# Tuning a nanobody against a Streptomyces AMP-binding enzyme

The target, an AMP-binding enzyme from Streptomyces: MEAAAHRIPEVVSAAVLPPAGKKSALLAVVSDLEPQVVLERMQEQIEEFKIPRRCVVLETLPLSRNGKVDRKALAALLEDRARSSAGAR

The starting nanobody, numbered sequentially along its chain: QVQLQESGGGLVQAGGSLRLSCAASGIAVSTNNLAWYRQTPGKQRERIAIIYSSGSTEYVDSVKGRFTISRDDAKNTMYLQMNSLIPEDTAVYYCNLNSRRGNESELFWGRGTQVTVSS

Predicted complex (target, then binder):
């Protein structure tokens, strides 16, 4: 998944959050591409693995001290945004 | 709740025609990208036709000139007109919708409809 996303030239960085509860897997990317285009490009690569159903484009991905993507921080960030969007009404 | 429901599949003789429908609920077809995929046993699902929100279309070479993707915005339904069918077109056909909400996108899939082309 993440390796396939990095083959897209316009993707600067990528991380996959695995499925959790009722939520399907999520591909988070840093890119100038729109999220629909990222998913379309992933589908064109024709992988033997399933493509994540969701994609979000962010300005940055949260990093750990080692410079690797902090998936716990990323998951928390996305949950906070989802709660804020639902509560805004 | 987004739902996609395919219909129109079945058994058809080679050289024949079928029209598949994909009825969408919970989301508009007019403002999203929609596609038809097909899958034969033991192979990965392949996209054979796409219609963009703009109305532009693209096809893989194996179906160009024989298949036509379209949509009816008033009925919130996408179609695939399949002409000059051959046994190699035998597959499960899936409706796919690629939505956008701000900086996020999500794929939705129908359950599929079987098309069987007999020689």
């Amino acid at each position: 998944m993440e390796a396939a996303a990095h083959r897209i030239p316009e993707v600067v960085s990528a991380a996959v959050l695995p499925p959790a509860g009722k939520k399907s897997a999520l591909l988070a990317v840093v890119s100038d591409l729109e999220p629909q285009v990222v998913l379309e490009r992933m589908q064109e690569q024709i992988e033997e693995f399933k493509i994540p159903r969701r994609c979000v484009v962010l300005e940055t991905l949260p990093l750990s001290r080692n410079g690797k993507v902090d998936r716990k921080a990323l998951a928390a960030l996305l949950e906070d945004r989802a709660r804020s969007s639902a509560g805004a009404r | 709740q987004v739902q996609l429901q395919e219909s129109g599949g079945g058994l058809v003789q080679a050289g024949g025609s079928l029209r598949l429908s994909c009825a969408a609920s919970g989301i508009a077809v007019s403002t999203n990208n929609l596609a038809w995929y097909r899958q034969t046993p033991g192979k990965q699902r392949e996209r054979i036709a796409i219609i963009y929100s703009s109305g532009s279309t693209e096809y893989v070479d194996s179906v160009k000139g024989r298949f036509t993707i379209s949509r009816d915005d008033a009925k919130n339904t996408m179609y695939l007109q399949m002409n000059s069918l051959i046994p190699e077109d035998t597959a499960v056909y899936y409706c796919n919708l690629n939505s956008r909400r701000g900086n996020e996108s999500e794929l939705f899939w129908g359950r599929g409809t079987q098309v069987t082309v007999s020689s």

All structures and binding outcomes here are computed predictions, and none comes from an assay.

## CDR3 along the target's strand

What does S105T do? The binder's S105, in CDR3, rests against target P35 and Q36 and forms a backbone hydrogen bond with target C55.

Result: The candidate is far less likely to bind, by the model, and the starting sequence remains the working design. No reliable bound arrangement emerges, which suggests there is no room for threonine's extra methyl group.

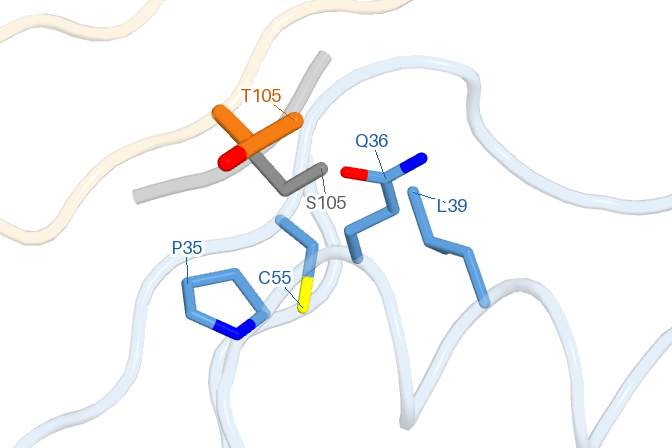
S105T near target P35, Q36, L39 and C55, with the old side chain gray, the new one orange and target residues blue. Dashes in these pictures mark polar contacts in a single prediction; the text goes by what most predictions agree on, which may be fewer bonds.

How does S105A fare in that same spot against target P35 and Q36?

Result: The modelled interface improves, and A105 enters the working design. Alanine keeps both the packing and the backbone bond. A snug, partly nonpolar site probably suits its methyl group better than serine's hydroxyl.

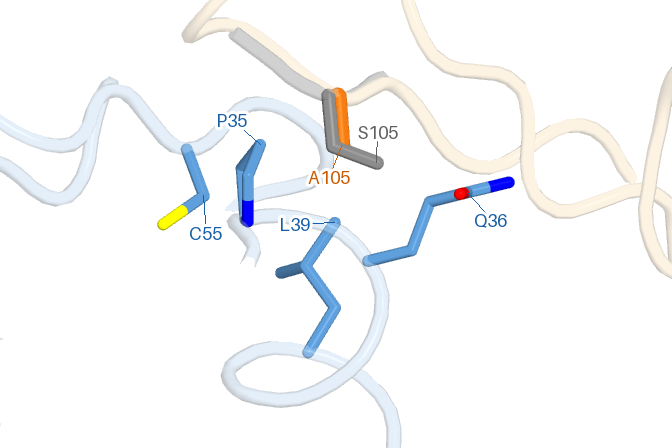
S105A beside target P35, Q36, L39 and C55.

What about R100F/N103Y/E106Q, all in CDR3? R100 lies across target E34, P35 and Q36, forming a salt bridge with E34. N103 hydrogen-bonds to target R81 and the V57 backbone, and E106 leans on target R54.

Result: These swaps are predicted to weaken binding and are dropped. F100 touches only Q36, Y103 keeps the backbone pairing with V57 and rests on R81, and Q106 still meets R54. Binder N98 also loses a backbone bond to Q36. The missing polar contacts may explain the decline.

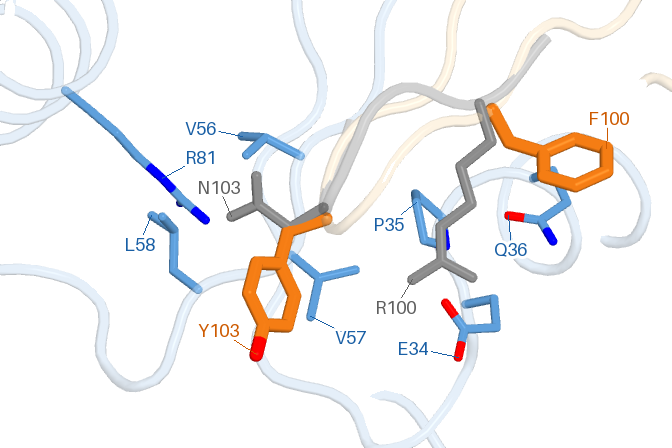
R100F and N103Y with target E34, P35, Q36, V57 and R81.

Does R101N matter, given that this CDR3 arginine has no lasting contact with the target?

Result: Predicted binding is essentially unchanged, so R101 stays. Asparagine finds no steady partner either, suggesting that this side chain contributes little.

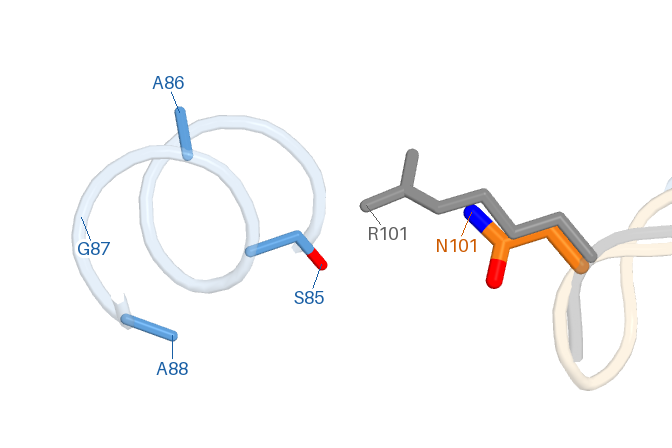
R101N with target S85, A86, G87 and A88.

What happens with N98E? The binder's N98 nestles against target Q36, with hydrogen bonds involving the backbone of each residue.

Result: The modelled interface deteriorates sharply, and N98 is retained. E98 still hydrogen-bonds to Q36 but sits near target E40. The nanobody shifts, losing the packing of R100 on target E34 and of L107 on target Q43. Repulsion between the glutamates is a plausible cause.

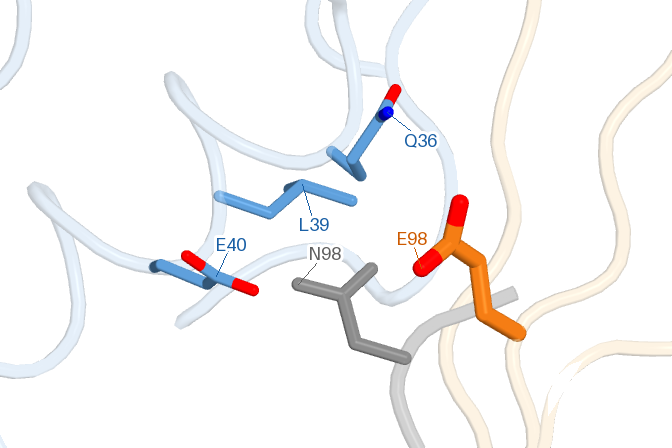
N98E beside target Q36, L39 and E40.

How does CDR3 respond to N103G/A105L/E106D? N103 bonds to target V57 and R81, A105 meets P35, Q36 and C55, and E106 touches R54.

Result: The model makes binding much less likely, and the candidate is discarded. It has no dependable placement on the target. Leucine may crowd position 105, although glycine could also loosen the loop.

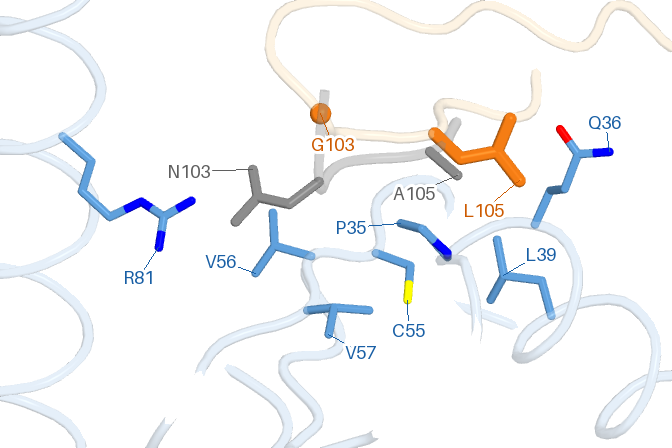
A105L and N103G with target P35, Q36, C55, V57 and R81.

## Around the target's Q36–E44 helix

What follows from Y52R/N103Y/L107W? Y52, in CDR2, grazes target E40, and N103 bonds to V57 and R81. L107 sits against target L39 and Q43 and pairs its backbone with that of R53.

Result: Modelled binding holds about level, and the working design stands. R52 forms a salt bridge with E40, Y103 rests on R81, and W107 contacts L39, I51 and R53, with both backbone pairings intact. Binder Y37 and R47 gain packing on Q43. These gains may offset the loss of N103's side-chain bonds.

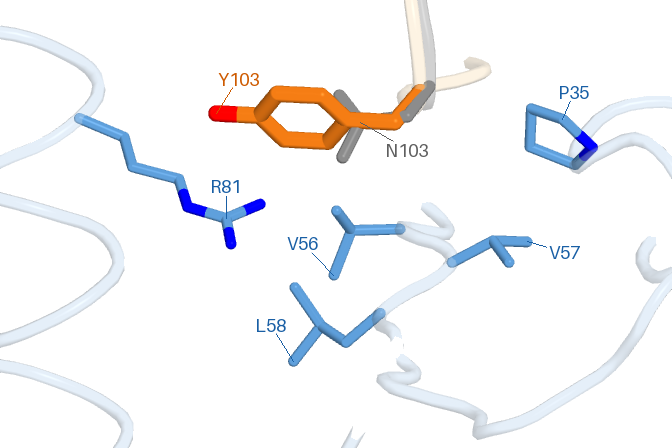
N103Y among target P35, V56, V57, L58 and R81.

Where does V29I/N32S/N96H lead? V29 and N32, in CDR1, have no stable target contacts, while N96, in CDR3, only brushes target Q43.

Result: The trio is predicted to strengthen binding and is carried forward. H96 hydrogen-bonds to Q43, S32 skims Q36, and I29 remains without a partner. Binder T31 gains a backbone bond to Q36, while L107 loses its packing on Q43. The new bonds to the helix probably help, but no single swap can take the credit.

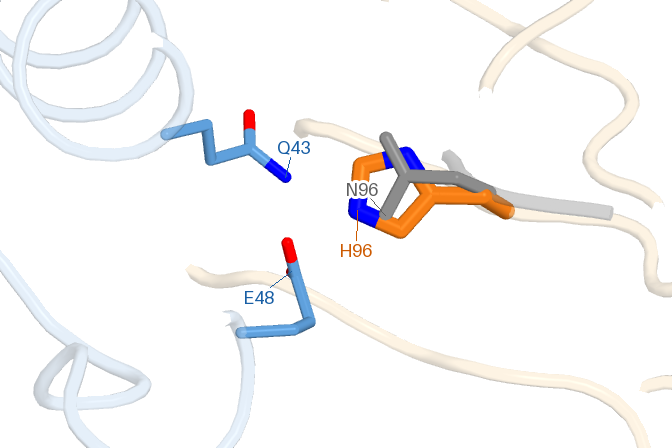
N96H near target Q43 and E48.

What is the effect of N33H/N98S/L107S? N33, in CDR1, hydrogen-bonds to target E40, N98 holds Q36, and L107 contacts L39 and the R53 backbone.

Result: Predicted binding weakens greatly, so the swaps are set aside. H33 merely grazes Q36, S98 bonds to Q36 without packing against it, and S107 keeps only its backbone bond. Binder T31 loses its bond to Q36, though R47 gains a salt bridge with target E40. The serines may be too small to cover the helix.

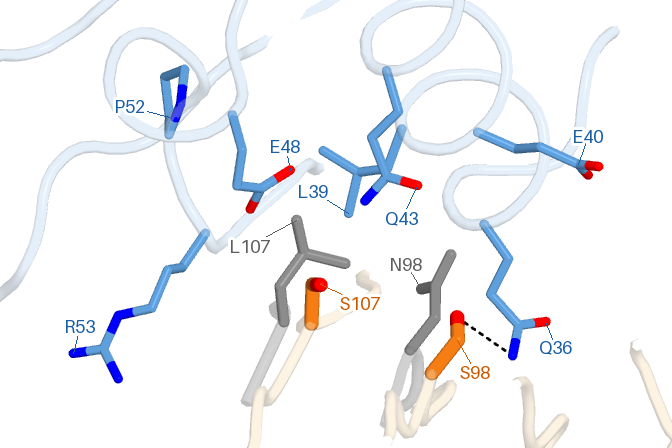
L107S and N98S with target Q36, L39, E40, Q43 and R53.

What does the charge reversal E58K do in CDR2, where E58 makes no persistent target contact?

Result: The candidate is more likely to bind, by the model, and becomes the working design. K58 has no steady contact either, but target E40 exchanges its bond with binder N33 for a salt bridge with R47 and a hydrogen bond with Y52. N103 also bonds to target R81. The effect seems indirect, perhaps because a more positive nanobody suits this acidic helix.

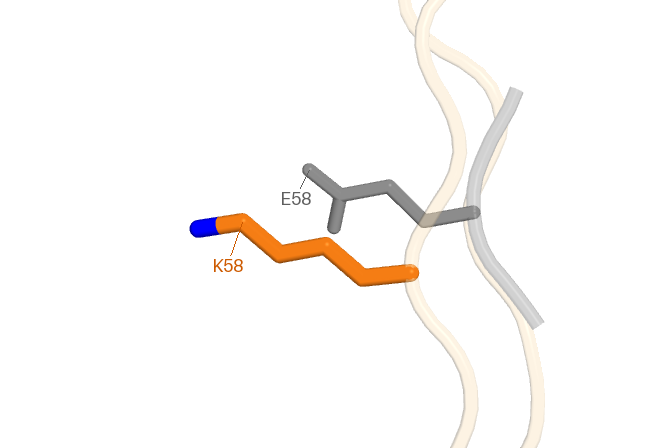
E58K, with no target residue close enough to draw.

How does A28T/S32N/H96N compare? A28 has no regular target partner, S32 lightly touches target Q36, and H96 hydrogen-bonds to Q43.

Result: The modelled interface deteriorates, and none of the swaps is kept. T28 stays unengaged, N32 still skims Q36, and N96 still bonds to Q43. Binder R47 gains a salt bridge with target E44, but T31 loses its backbone bond to Q36. That loss may matter, though the contacts do not settle the cause.

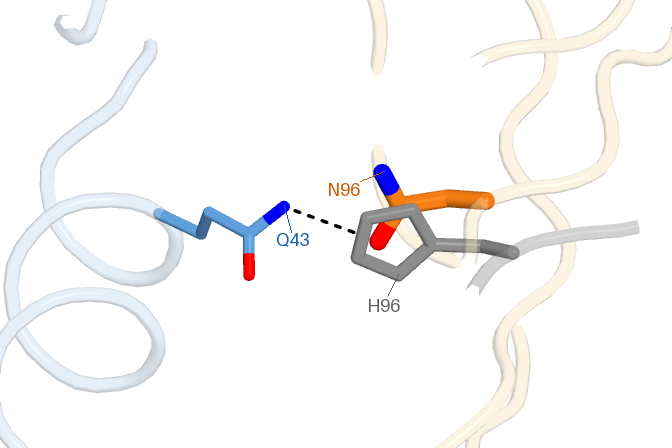
H96N beside target Q43.

## CDR3 and its neighbours, between helix and strand

What comes of R100A on its own? The arginine spans target E34, P35 and Q36 and pairs its charge with E34.

Result: This swap is predicted to weaken binding, so R100 remains. Alanine reaches only Q36, which suggests that arginine's length and salt bridge are useful.

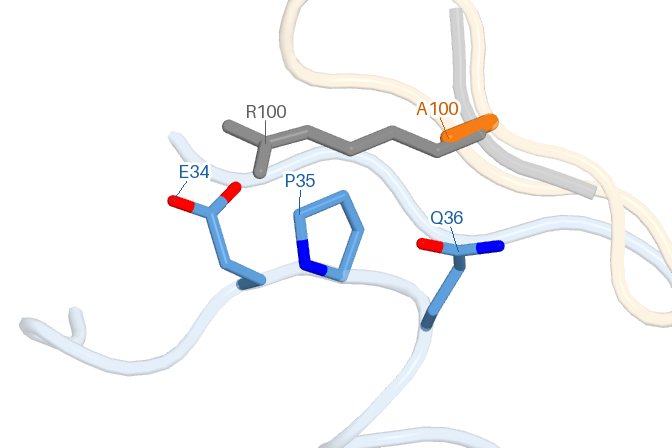
R100A with target E34, P35 and Q36.

What does the model make of I50F/A105G/L107I? I50, in CDR2, brushes target E40. A105 meets P35, Q36 and C55, while L107 now lies against L39, Q43 and R53.

Result: Binding becomes far less likely in the model, and the working design is unchanged. No trustworthy complex is predicted. Glycine may leave a gap and isoleucine may fit differently, but neither effect can be separated from the bulk of F50.

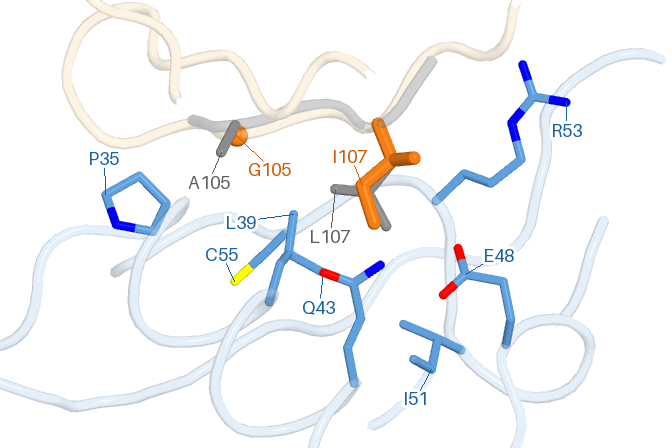
L107I and A105G near target P35, L39, Q43, R53 and C55.

How does H96N/N103F/E106R play out? H96 bonds to target Q43, N103 bonds to V57 and R81, and E106 rests on R54.

Result: The candidate is less likely to bind, by the model, and is not adopted. N96 keeps the Q43 bond, but F103 trades its position's hydrogen bonds for packing on V56 and R81, and R106 puts positive charge against R54. Lost bonds and repulsion probably outweigh new contacts from binder R47 to target E44 and binder E104 to R54.

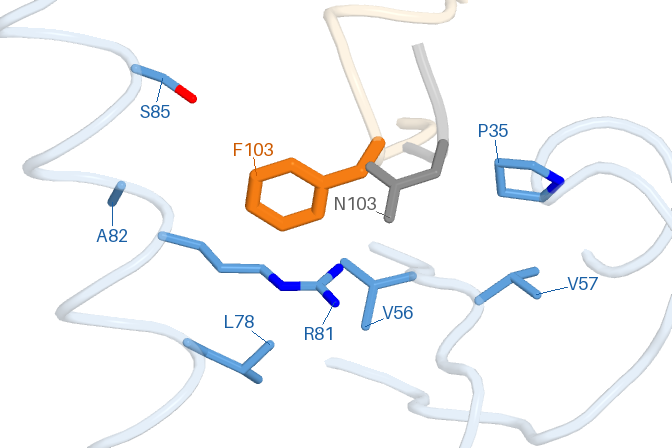
N103F among target V56, V57, L78 and R81.

What happens when A105Y is made alone, where alanine touches target P35 and Q36 and pairs with the C55 backbone?

Result: The modelled interface deteriorates severely, and A105 stays. The model cannot place the nanobody with confidence. As with threonine, crowding beside the paired backbones is the likely reason.

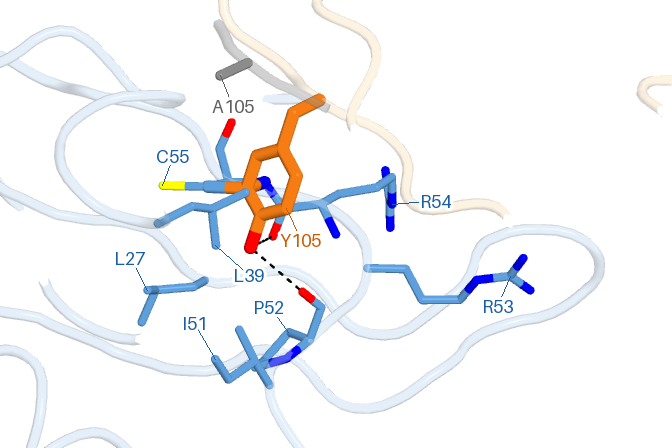
A105Y with target L39, I51, R53, R54 and C55.

What about N33S/N98F/E106N? N33 now only skims target Q36, N98 packs and hydrogen-bonds there, and E106 contacts target R54.

Result: The combination is predicted to weaken binding greatly and is dropped. No convincing bound structure remains to inspect. Phenylalanine's bulk and lack of side-chain hydrogen bonding are plausible culprits, though the other swaps may contribute.

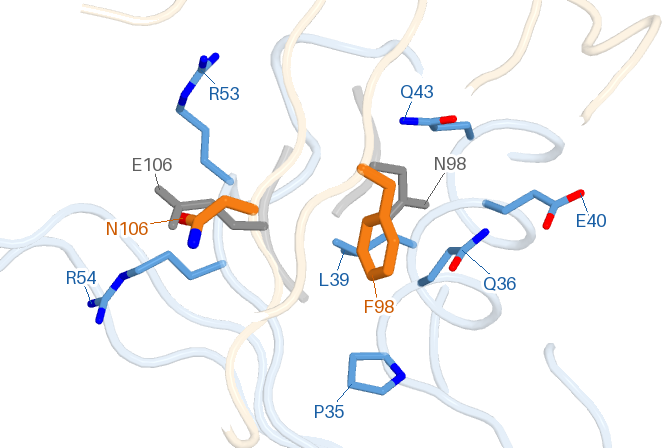
N98F and E106N near target Q36, L39, E40 and R54.

## The interface as a whole

The best design carries V29I/N32S/E58K/N96H/S105A and is far more likely to bind than the start, by the model, with a confidently predicted interface.

Its sequence: QVQLQESGGGLVQAGGSLRLSCAASGIAISTSNLAWYRQTPGKQRERIAIIYSSGSTKYVDSVKGRFTISRDDAKNTMYLQMNSLIPEDTAVYYCHLNSRRGNEAELFWGRGTQVTVSS

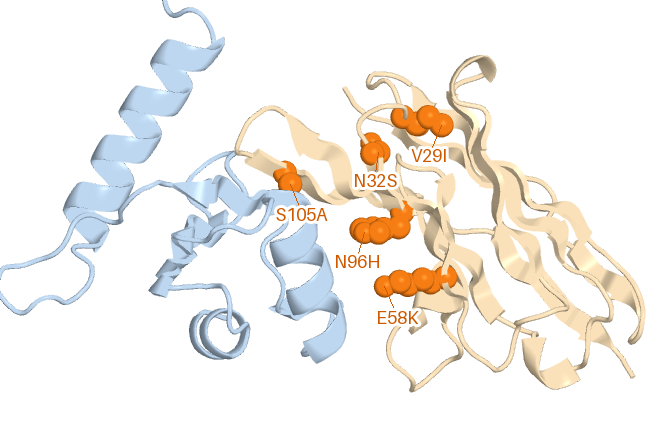
The final complex, with the target pale blue, the binder pale orange and side chains that differ from the start as orange spheres.

The predictions favor a CDR3 whose backbone at 103, 105 and 107 pairs with target V57, C55 and R53. Single swaps give the clearest guidance: a small alanine at 105, a neutral asparagine at 98 against Q36, and a long, positive arginine at 100 reaching E34. Combined swaps suggest a hydrogen-bonding side chain at 103 and a sizeable hydrophobic one at 107 over L39.

Along the target's helix, the favored design offers polar partners: the T31 backbone for Q36, Y37 and H96 for Q43, and R47 and Y52 for E40. Lysine at binder position 58 appears to help from a distance, and framework W109 engages target E48.

The predictions argue against branching or bulk at 105, negative charge at 98 near E40, and removing the arginine at 100. More tentatively, they also disfavor positive charge at 106 beside the target's R54.